# Replacements at a Minibinder Interface on Signal Peptidase I

The binder covers a face of the target built mostly from β-strands. Greasy and aromatic side chains line its middle, lysines are scattered around them, and loops border the strands. The target is signal peptidase I from *Mycoplasmopsis columboralis*, possibly a single domain of it; the binder is a 64-residue minibinder.

Target sequence: MLPTFKNKENYLIWKTKNVSVGDVIVFSKSDHVVIKKIVAGPHDVIEISENKILVNSIDISEYFIFDNLKQDHLQIKVPEDKYFVLGTNLPKSIDSRSFGFLTQQDIIGKIMFKVS

Starting binder sequence: MIEVTIDGITFWVLSPDDKDVIEAEDEDGNPVRLYLLIDKDGNEFYLVEFYEQDVEFLALNSLN

Structures and outcomes alike are computed, not measured: each effect comes from comparing how a structure prediction model scores the interfaces. Whether any of these designs binds in reality is unknown. Each step is compared with the parent sequence, the best design so far. The starting binder has no reliably predicted placement on the target.

## 1. Glu27, Phe57 and Asn64

The replacements are Glu27 to Ala, Phe57 to Leu and Asn64 to Gln. The predicted binding call is weakened relative to the parent sequence, which stays in place. Glu27 lies in a loop, Phe57 in the helix and Asn64 in the final loop. Neither version settles into a dependable pose, so no contacts are available to explain the drop.

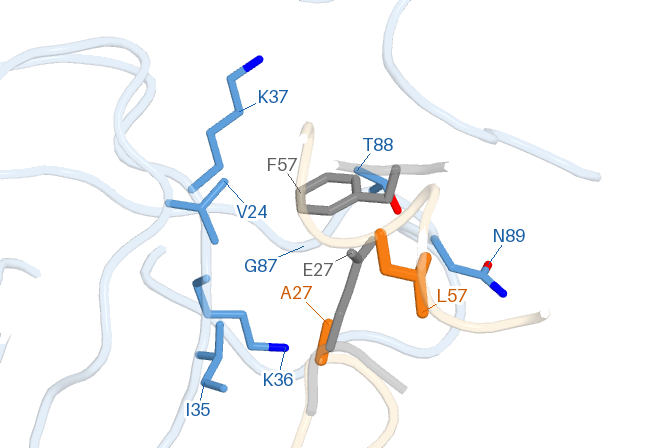
Glu27 to Ala and Phe57 to Leu, with old side chains gray, new ones orange and target residues such as Lys36 and Thr88 blue. Here and below, any dashes link polar atoms that lie close in one sampled model; the description keeps to bonds found in a majority of the models.

## 2. Glu27

The replacement is Glu27 to Asp. The binder carrying it is predicted to be a stronger hit than the parent sequence, and it becomes the new parent. Where Glu27 had no dependable contacts, Asp27 forms a salt bridge with target Lys36, packs against Gly87, and hydrogen-bonds to both the side chain and the backbone of Thr88. Its own backbone also bonds to Lys36. Both acids carry the same charge, so the shorter side chain may simply fit this loop better.

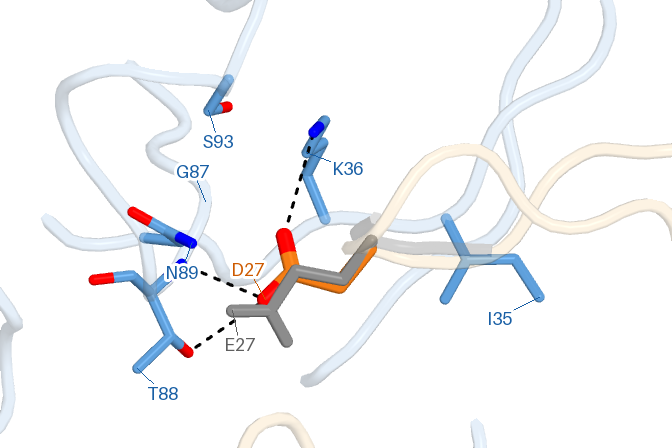
Glu27 to Asp, shown with target residues Lys36, Gly87 and Thr88.

## 3. Glu23

The replacement is Glu23 to Met, in strand 3. The complex is predicted to bind less tightly than with the parent sequence, which is retained. Residue 23 only grazes target Val33 before and after. Elsewhere, binder Phe57 gains packing on target Val24, Ile35 and Lys36, while Leu47 loses Asn10 and Val55 loses Tyr11. These mixed shifts do not clearly explain the result.

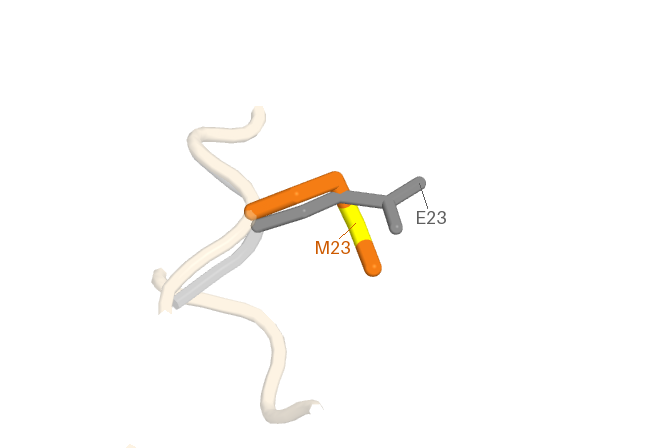
Glu23 to Met, with no target residue close enough to be drawn.

## 4. Ile6, Asp26 and Glu44

The replacements are Ile6 to Val, Asp26 to Glu and Glu44 to Tyr. Relative to the parent sequence, they are predicted to disfavor complex formation strongly, and the parent stays. In the parent, Ile6 packs on target Val115, and Asp26 lightly touches Ile35. Glu44, in strand 5, pairs backbone to backbone with Lys15, packs on it and forms a salt bridge with it. The variant has no dependable pose. Neutral Tyr cannot replace the salt bridge, which may contribute, but three changes arrive together.

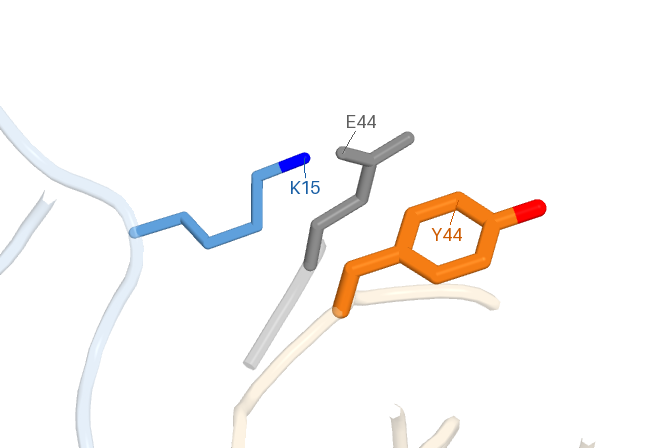
Glu44 to Tyr, shown with target residue Lys15.

## 5. Glu44

The replacement is Glu44 to Phe, made alone. Against the parent sequence, the prediction is worse, and the parent is kept. The contacts at stake are again the backbone pairing, packing and salt bridge with target Lys15, and none is reliably placed afterwards. Phe has no charge to offer the lysine, a likely reason for the loss.

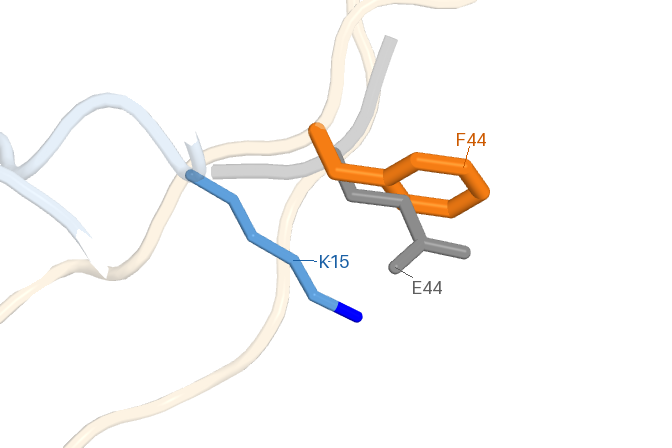
Glu44 to Phe, shown with target residue Lys15.

## 6. Asp27

The replacement is Asp27 to Tyr. With it, the binder's predicted affinity for the target falls, so the parent sequence is unchanged. Asp27 had supplied the salt bridge with target Lys36, the packing on Gly87 and the hydrogen bonds at Thr88; Tyr27 has no dependable contacts. Losing the negative charge beside Lys36 probably matters here.

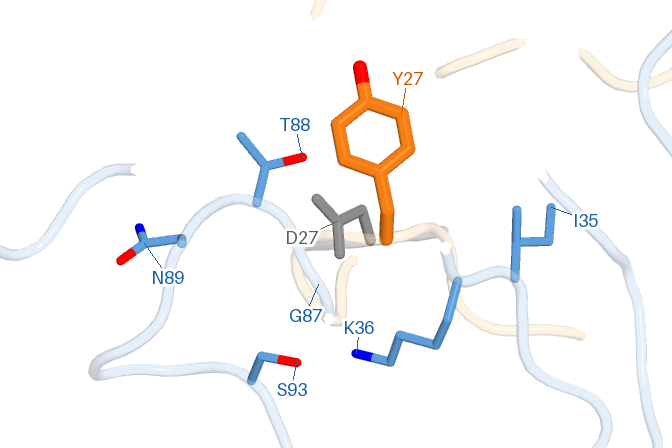
Asp27 to Tyr, shown with target residues Lys36, Gly87 and Thr88.

## 7. Glu25, Phe45, Leu47 and Phe57

The replacements are Glu25 to Met, Phe45 to Val, Leu47 to Ile and Phe57 to Tyr. The predicted binding call is much weakened relative to the parent sequence, which remains. In the parent, Glu25 pairs through its backbone with target Val33 and Ile35. Phe45 packs on Leu12, Ile13, Trp14 and Met112, Leu47 on Asn10, and Phe57 on Ile65. The variant yields no trustworthy pose. Val is much smaller than Phe and may cover the greasy patch less well, but the changes cannot be separated.

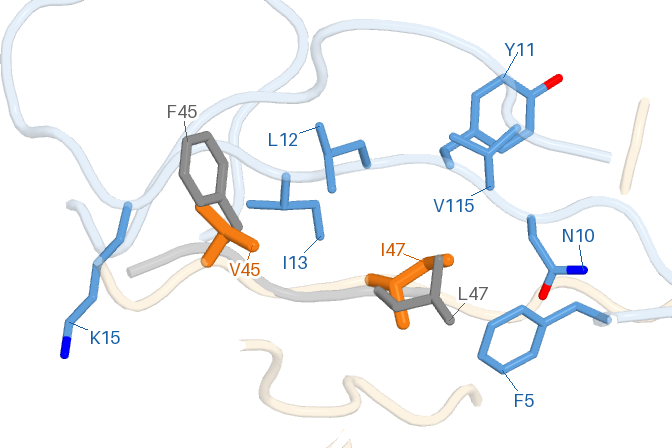
Phe45 to Val and Leu47 to Ile, shown with target residues including Asn10, Leu12 and Ile13.

## 8. Glu23, Ala24 and Glu49

The replacements are Glu23 to Pro, Ala24 to Val and Glu49 to Asn. The binder carrying them is predicted to be a far weaker hit than the parent sequence, which is kept. Glu23 only grazes target Val33, while neighboring Ala24 packs on it. Glu49, in strand 5, packs on Lys8 and forms a salt bridge with it. No dependable pose survives. Asn cannot supply the charge that Lys8 had been paired with, one possible factor among three changes.

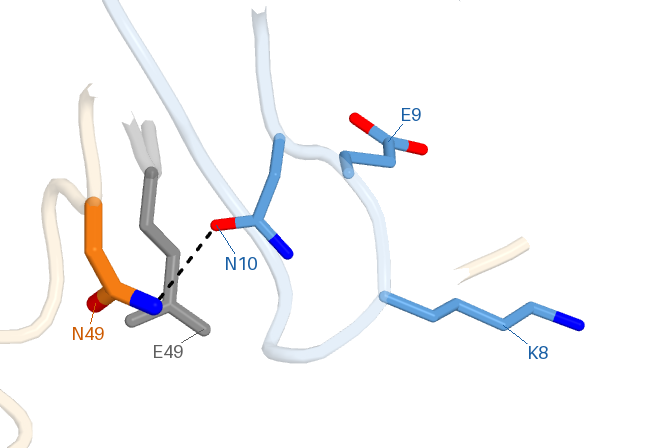
Glu49 to Asn, shown with target residues Lys8, Glu9 and Asn10.

## 9. Glu44, Phe57, Leu58 and Leu60

The replacements are Glu44 to Tyr, Phe57 to Met, Leu58 to Met and Leu60 to Val. The complex is predicted to bind less tightly than with the parent sequence, which carries on. Glu44 holds target Lys15 as before. In the helix, Phe57 packs on Ile65, Leu58 packs on Val24, and Leu60 lightly touches Lys37, Tyr63 and Thr88. None of these contacts is reliably placed in the variant. The missing charge at position 44 may again play a part, though the helix changes are not isolated.

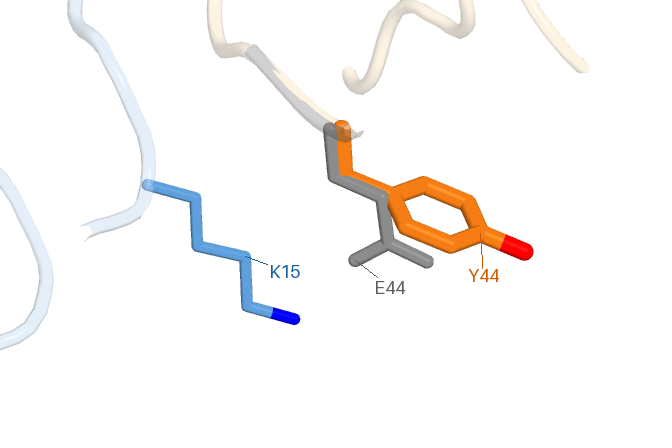
Glu44 to Tyr, shown with target residue Lys15.

## 10. Val48

The replacement is Val48 to Gly, in strand 5. Relative to the parent sequence, it is predicted to favor complex formation by a large margin, and it is carried forward. Val48 packs on target Tyr11 and Ile13; Gly48 gives up that packing but keeps the backbone pairing with Tyr11.

The pose shifts. Glu25 gains a hydrogen bond to His32, Asp26 a salt bridge with Lys8, and Asp27 a bond to the backbone of Asn89. In exchange, Glu25 loses its pairing with Ile35, and Asp27 its bonds to the Lys36 backbone-side contact and to Thr88. Removing the side chain may let the strand settle differently.

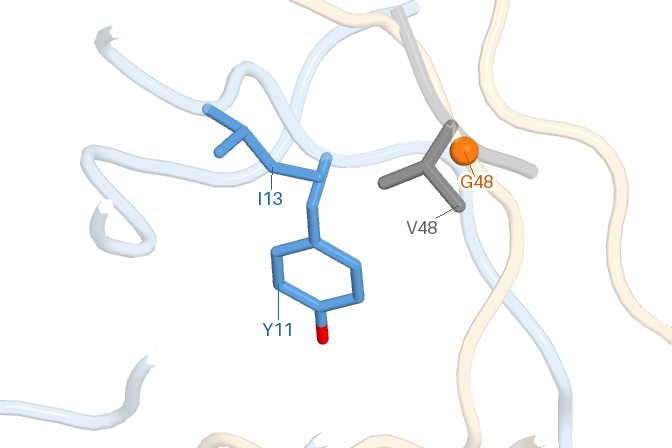
Val48 to Gly, shown with target residues Tyr11 and Ile13.

## 11. Asp7, Phe11 and Glu25

The replacements are Asp7 to Arg, Phe11 to Tyr and Glu25 to Tyr. Against the parent sequence, the prediction is better, and all three are carried forward. Light touches become packing: Arg7 on target Phe113, and binder Tyr11 on Leu12. Tyr25 trades Glu25's hydrogen bond to His32 for packing on that residue, while keeping the backbone pairing with Val33. The larger contact surfaces may help, but no single change can take the credit.

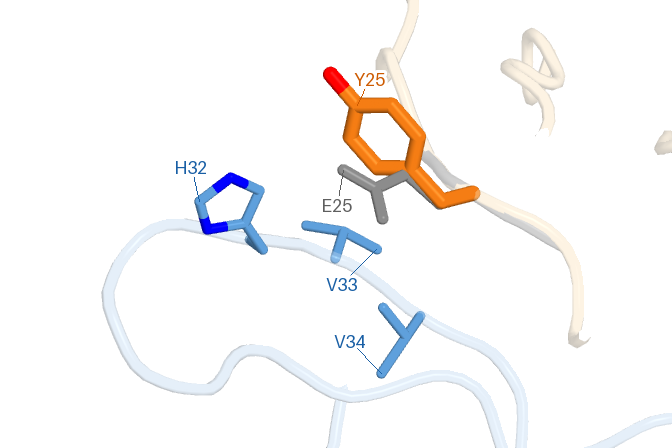
Glu25 to Tyr, shown with target residues His32, Val33 and Val34.

## 12. Glu23, Leu36 and Glu52

The replacements are Glu23 to Pro, Leu36 to Phe and Glu52 to Asp. With them, the binder's predicted affinity falls sharply, and the parent sequence stays. Pro23 still only grazes target Val33, and Phe36 newly brushes Lys15. Asp52 gains backbone pairing with Asn7, a hydrogen bond to Tyr11 and a salt bridge with Lys114, but sits near the like charge of Glu9. Elsewhere, Tyr46 gains Ile108, Asp54 loses its bond to Thr88, and Phe57 loses Gly22. That repulsion may cost something, yet the contacts do not account for so large a drop.

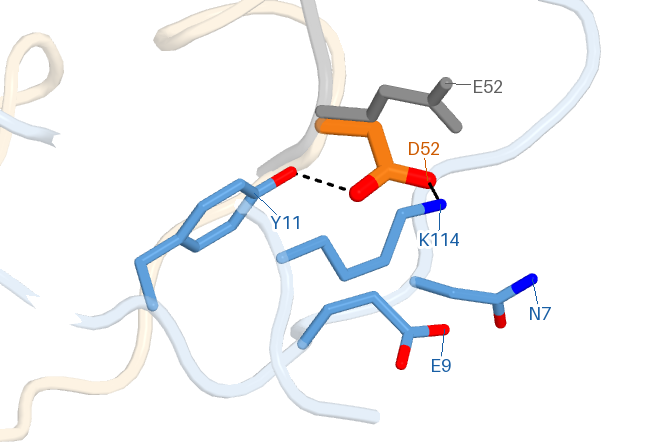
Glu52 to Asp, shown with target residues Asn7, Glu9, Tyr11 and Lys114.

## 13. Val32, Lys40, Glu49 and Phe50

The replacements are Val32 to Met, Lys40 to Glu, Glu49 to Leu and Phe50 to Asp. The predicted binding call is improved relative to the parent sequence, and all four are carried forward. Met32 packs on target Tyr11, where Val32 only grazed Lys8. Residue 40 has no steady contact either way. Leu49 moves from Lys8 to Asn10. Phe50 gives up its pairing with Glu9 and packing on Tyr11, Ile13, Ile35 and Ile111; Asp50 packs on Lys8, and its backbone bonds to Asn10.

As the pose shifts, Glu52 gains a salt bridge with Lys8, Arg7 a bond to the Lys114 backbone, and Tyr46 packing on Ile108. Tyr25 loses His32, Asp27 its packing on Thr88, and Tyr51 Lys8. Acidic groups near Lys8 may offset the lost greasy contacts, but the changes are not separated.

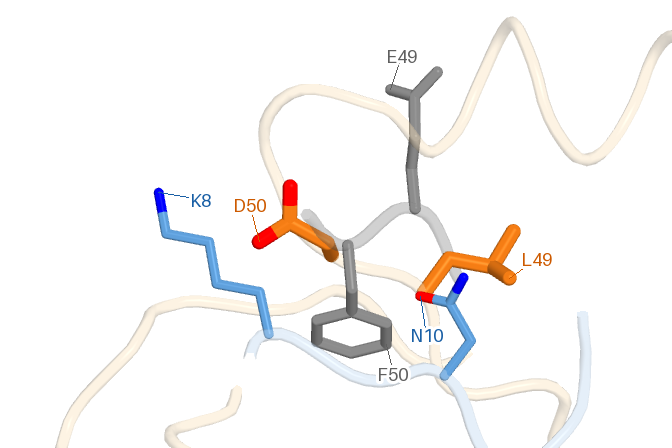
Glu49 to Leu and Phe50 to Asp, with the old binder laid onto the new pose and target residues Lys8 and Asn10 drawn.

## 14. Tyr46

The replacement is Tyr46 to Arg, in strand 5. The binder carrying it is predicted to be a far weaker hit than the parent sequence, which is retained. Tyr46 pairs through its backbone with target Ile13 and packs on Ile13, Lys15 and Ile108. Arg46 has no dependable contacts. It brings a positive charge toward Lys15 and lacks the aromatic ring, which plausibly explains the loss.

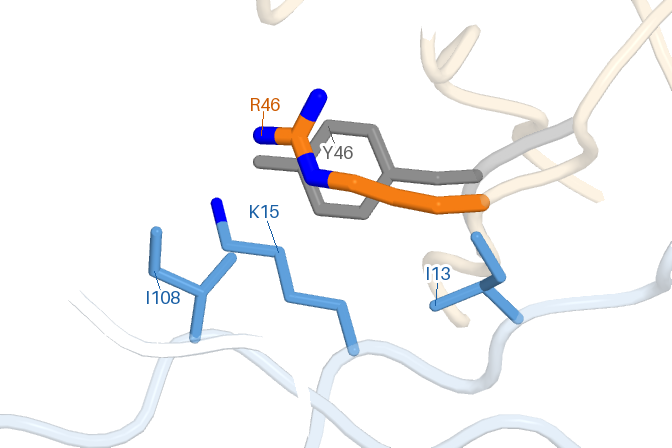
Tyr46 to Arg, shown with target residues Ile13, Lys15 and Ile108.

## 15. Asp26, Tyr46 and Leu63

The replacements are Asp26 to Glu, Tyr46 to Phe and Leu63 to Arg. The complex is predicted to bind less tightly than with the parent sequence, which stays. Phe46 keeps every listed contact of Tyr46. Glu26 exchanges light touches on target Asn7 and Ile35 for packing on Phe5, but Arg63 loses Leu63's packing on Ser116.

Elsewhere, Ala24 gains Ile35, and Met32 gains Phe5 and Ile35. Arg7 loses its bond to the Lys114 backbone, Asp27 its bond to Thr88, and Phe57 its packing on Ser116. The losses around Ser116 may matter, though the cause is not isolated.

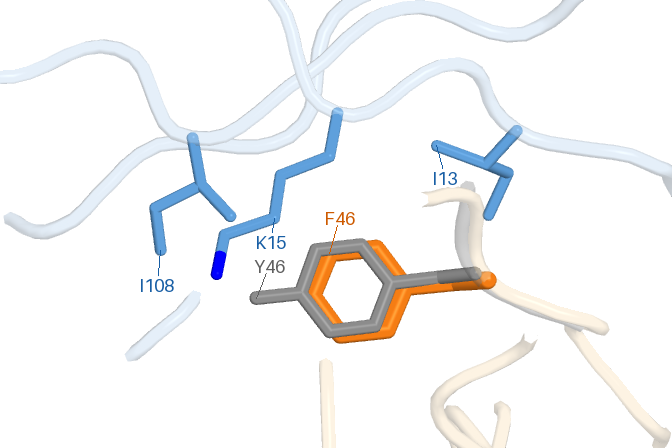
Tyr46 to Phe, shown with target residues Ile13, Lys15 and Ile108.

## 16. Ile22, Tyr25 and Gly48

The replacements are Ile22 to Asp, Tyr25 to Arg and Gly48 to Ala. Relative to the parent sequence, they are predicted to disfavor complex formation, and none is kept. Ile22 packs on target Val33, a contact Asp22 lacks, although Val21 now packs there. Arg25 keeps the backbone pairing with Val33 and Ile35. Ala48 keeps the pairing with Tyr11 and adds packing on it. A charged Asp suits greasy Val33 poorly, a possible contributor within the group.

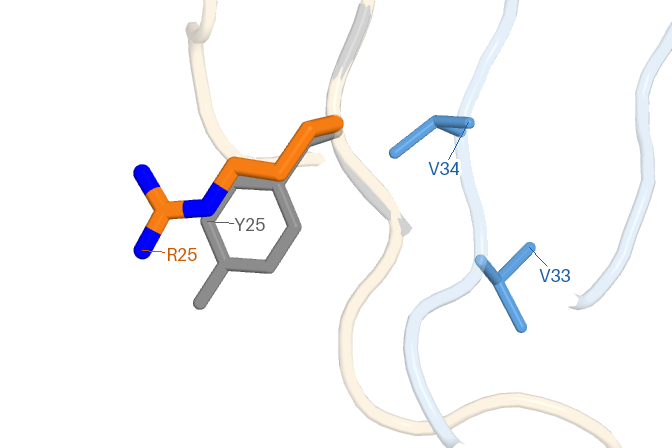
Tyr25 to Arg, shown with target residues Val33 and Val34.

## The best design

The overall best is the sequence from step 13, predicted to be far stronger than the start and now placed confidently on the target.

Final binder sequence: MIEVTIRGITYWVLSPDDKDVIEAYDDDGNPMRLYLLIDEDGNEFYLGLDYEQDVEFLALNSLN

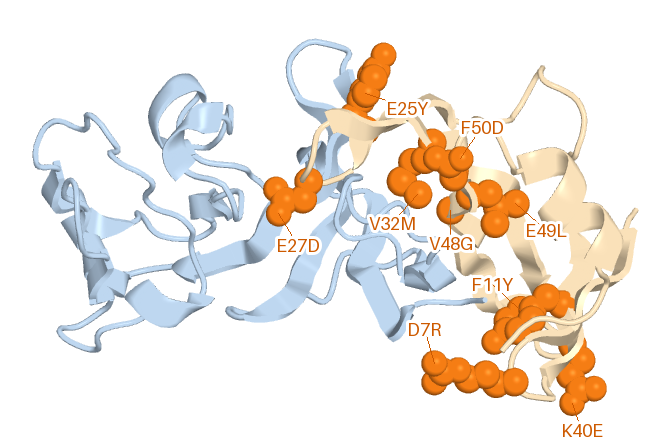
The whole final complex, with the target pale blue, the binder pale orange and the side chains that differ from the start as orange spheres.

## What this target wants from a binder

The predictions favor acids opposite the target's lysines. Asp27 serves Lys36 and Thr88, and neither Glu nor Tyr matches it there when changed alone. Glu44 serves Lys15; Phe alone weakens the prediction, and Tyr appears only in weaker groups. Near Lys8, Asp50 and Glu52 look useful, though Asp50 arrived with other changes.

The greasy strands favor aromatic and aliphatic side chains. Tyr46 covers Ile13, Lys15 and Ile108, and Arg is a poor substitute. Phe45 on Leu12, Ile13 and Trp14, and Ile22 on Val33, appear to suit their places, but were tested only within groups. Position 48 favors Gly, which keeps the backbone pairing with Tyr11; Ala there was tried only in a weaker group.

The advice, then, is to avoid losing the acid at 27 or 44, placing a positive charge at 46, or restoring Val at 48. More tentatively, avoid Pro at 23, which appears only in two much weaker groups, and a charge at 22.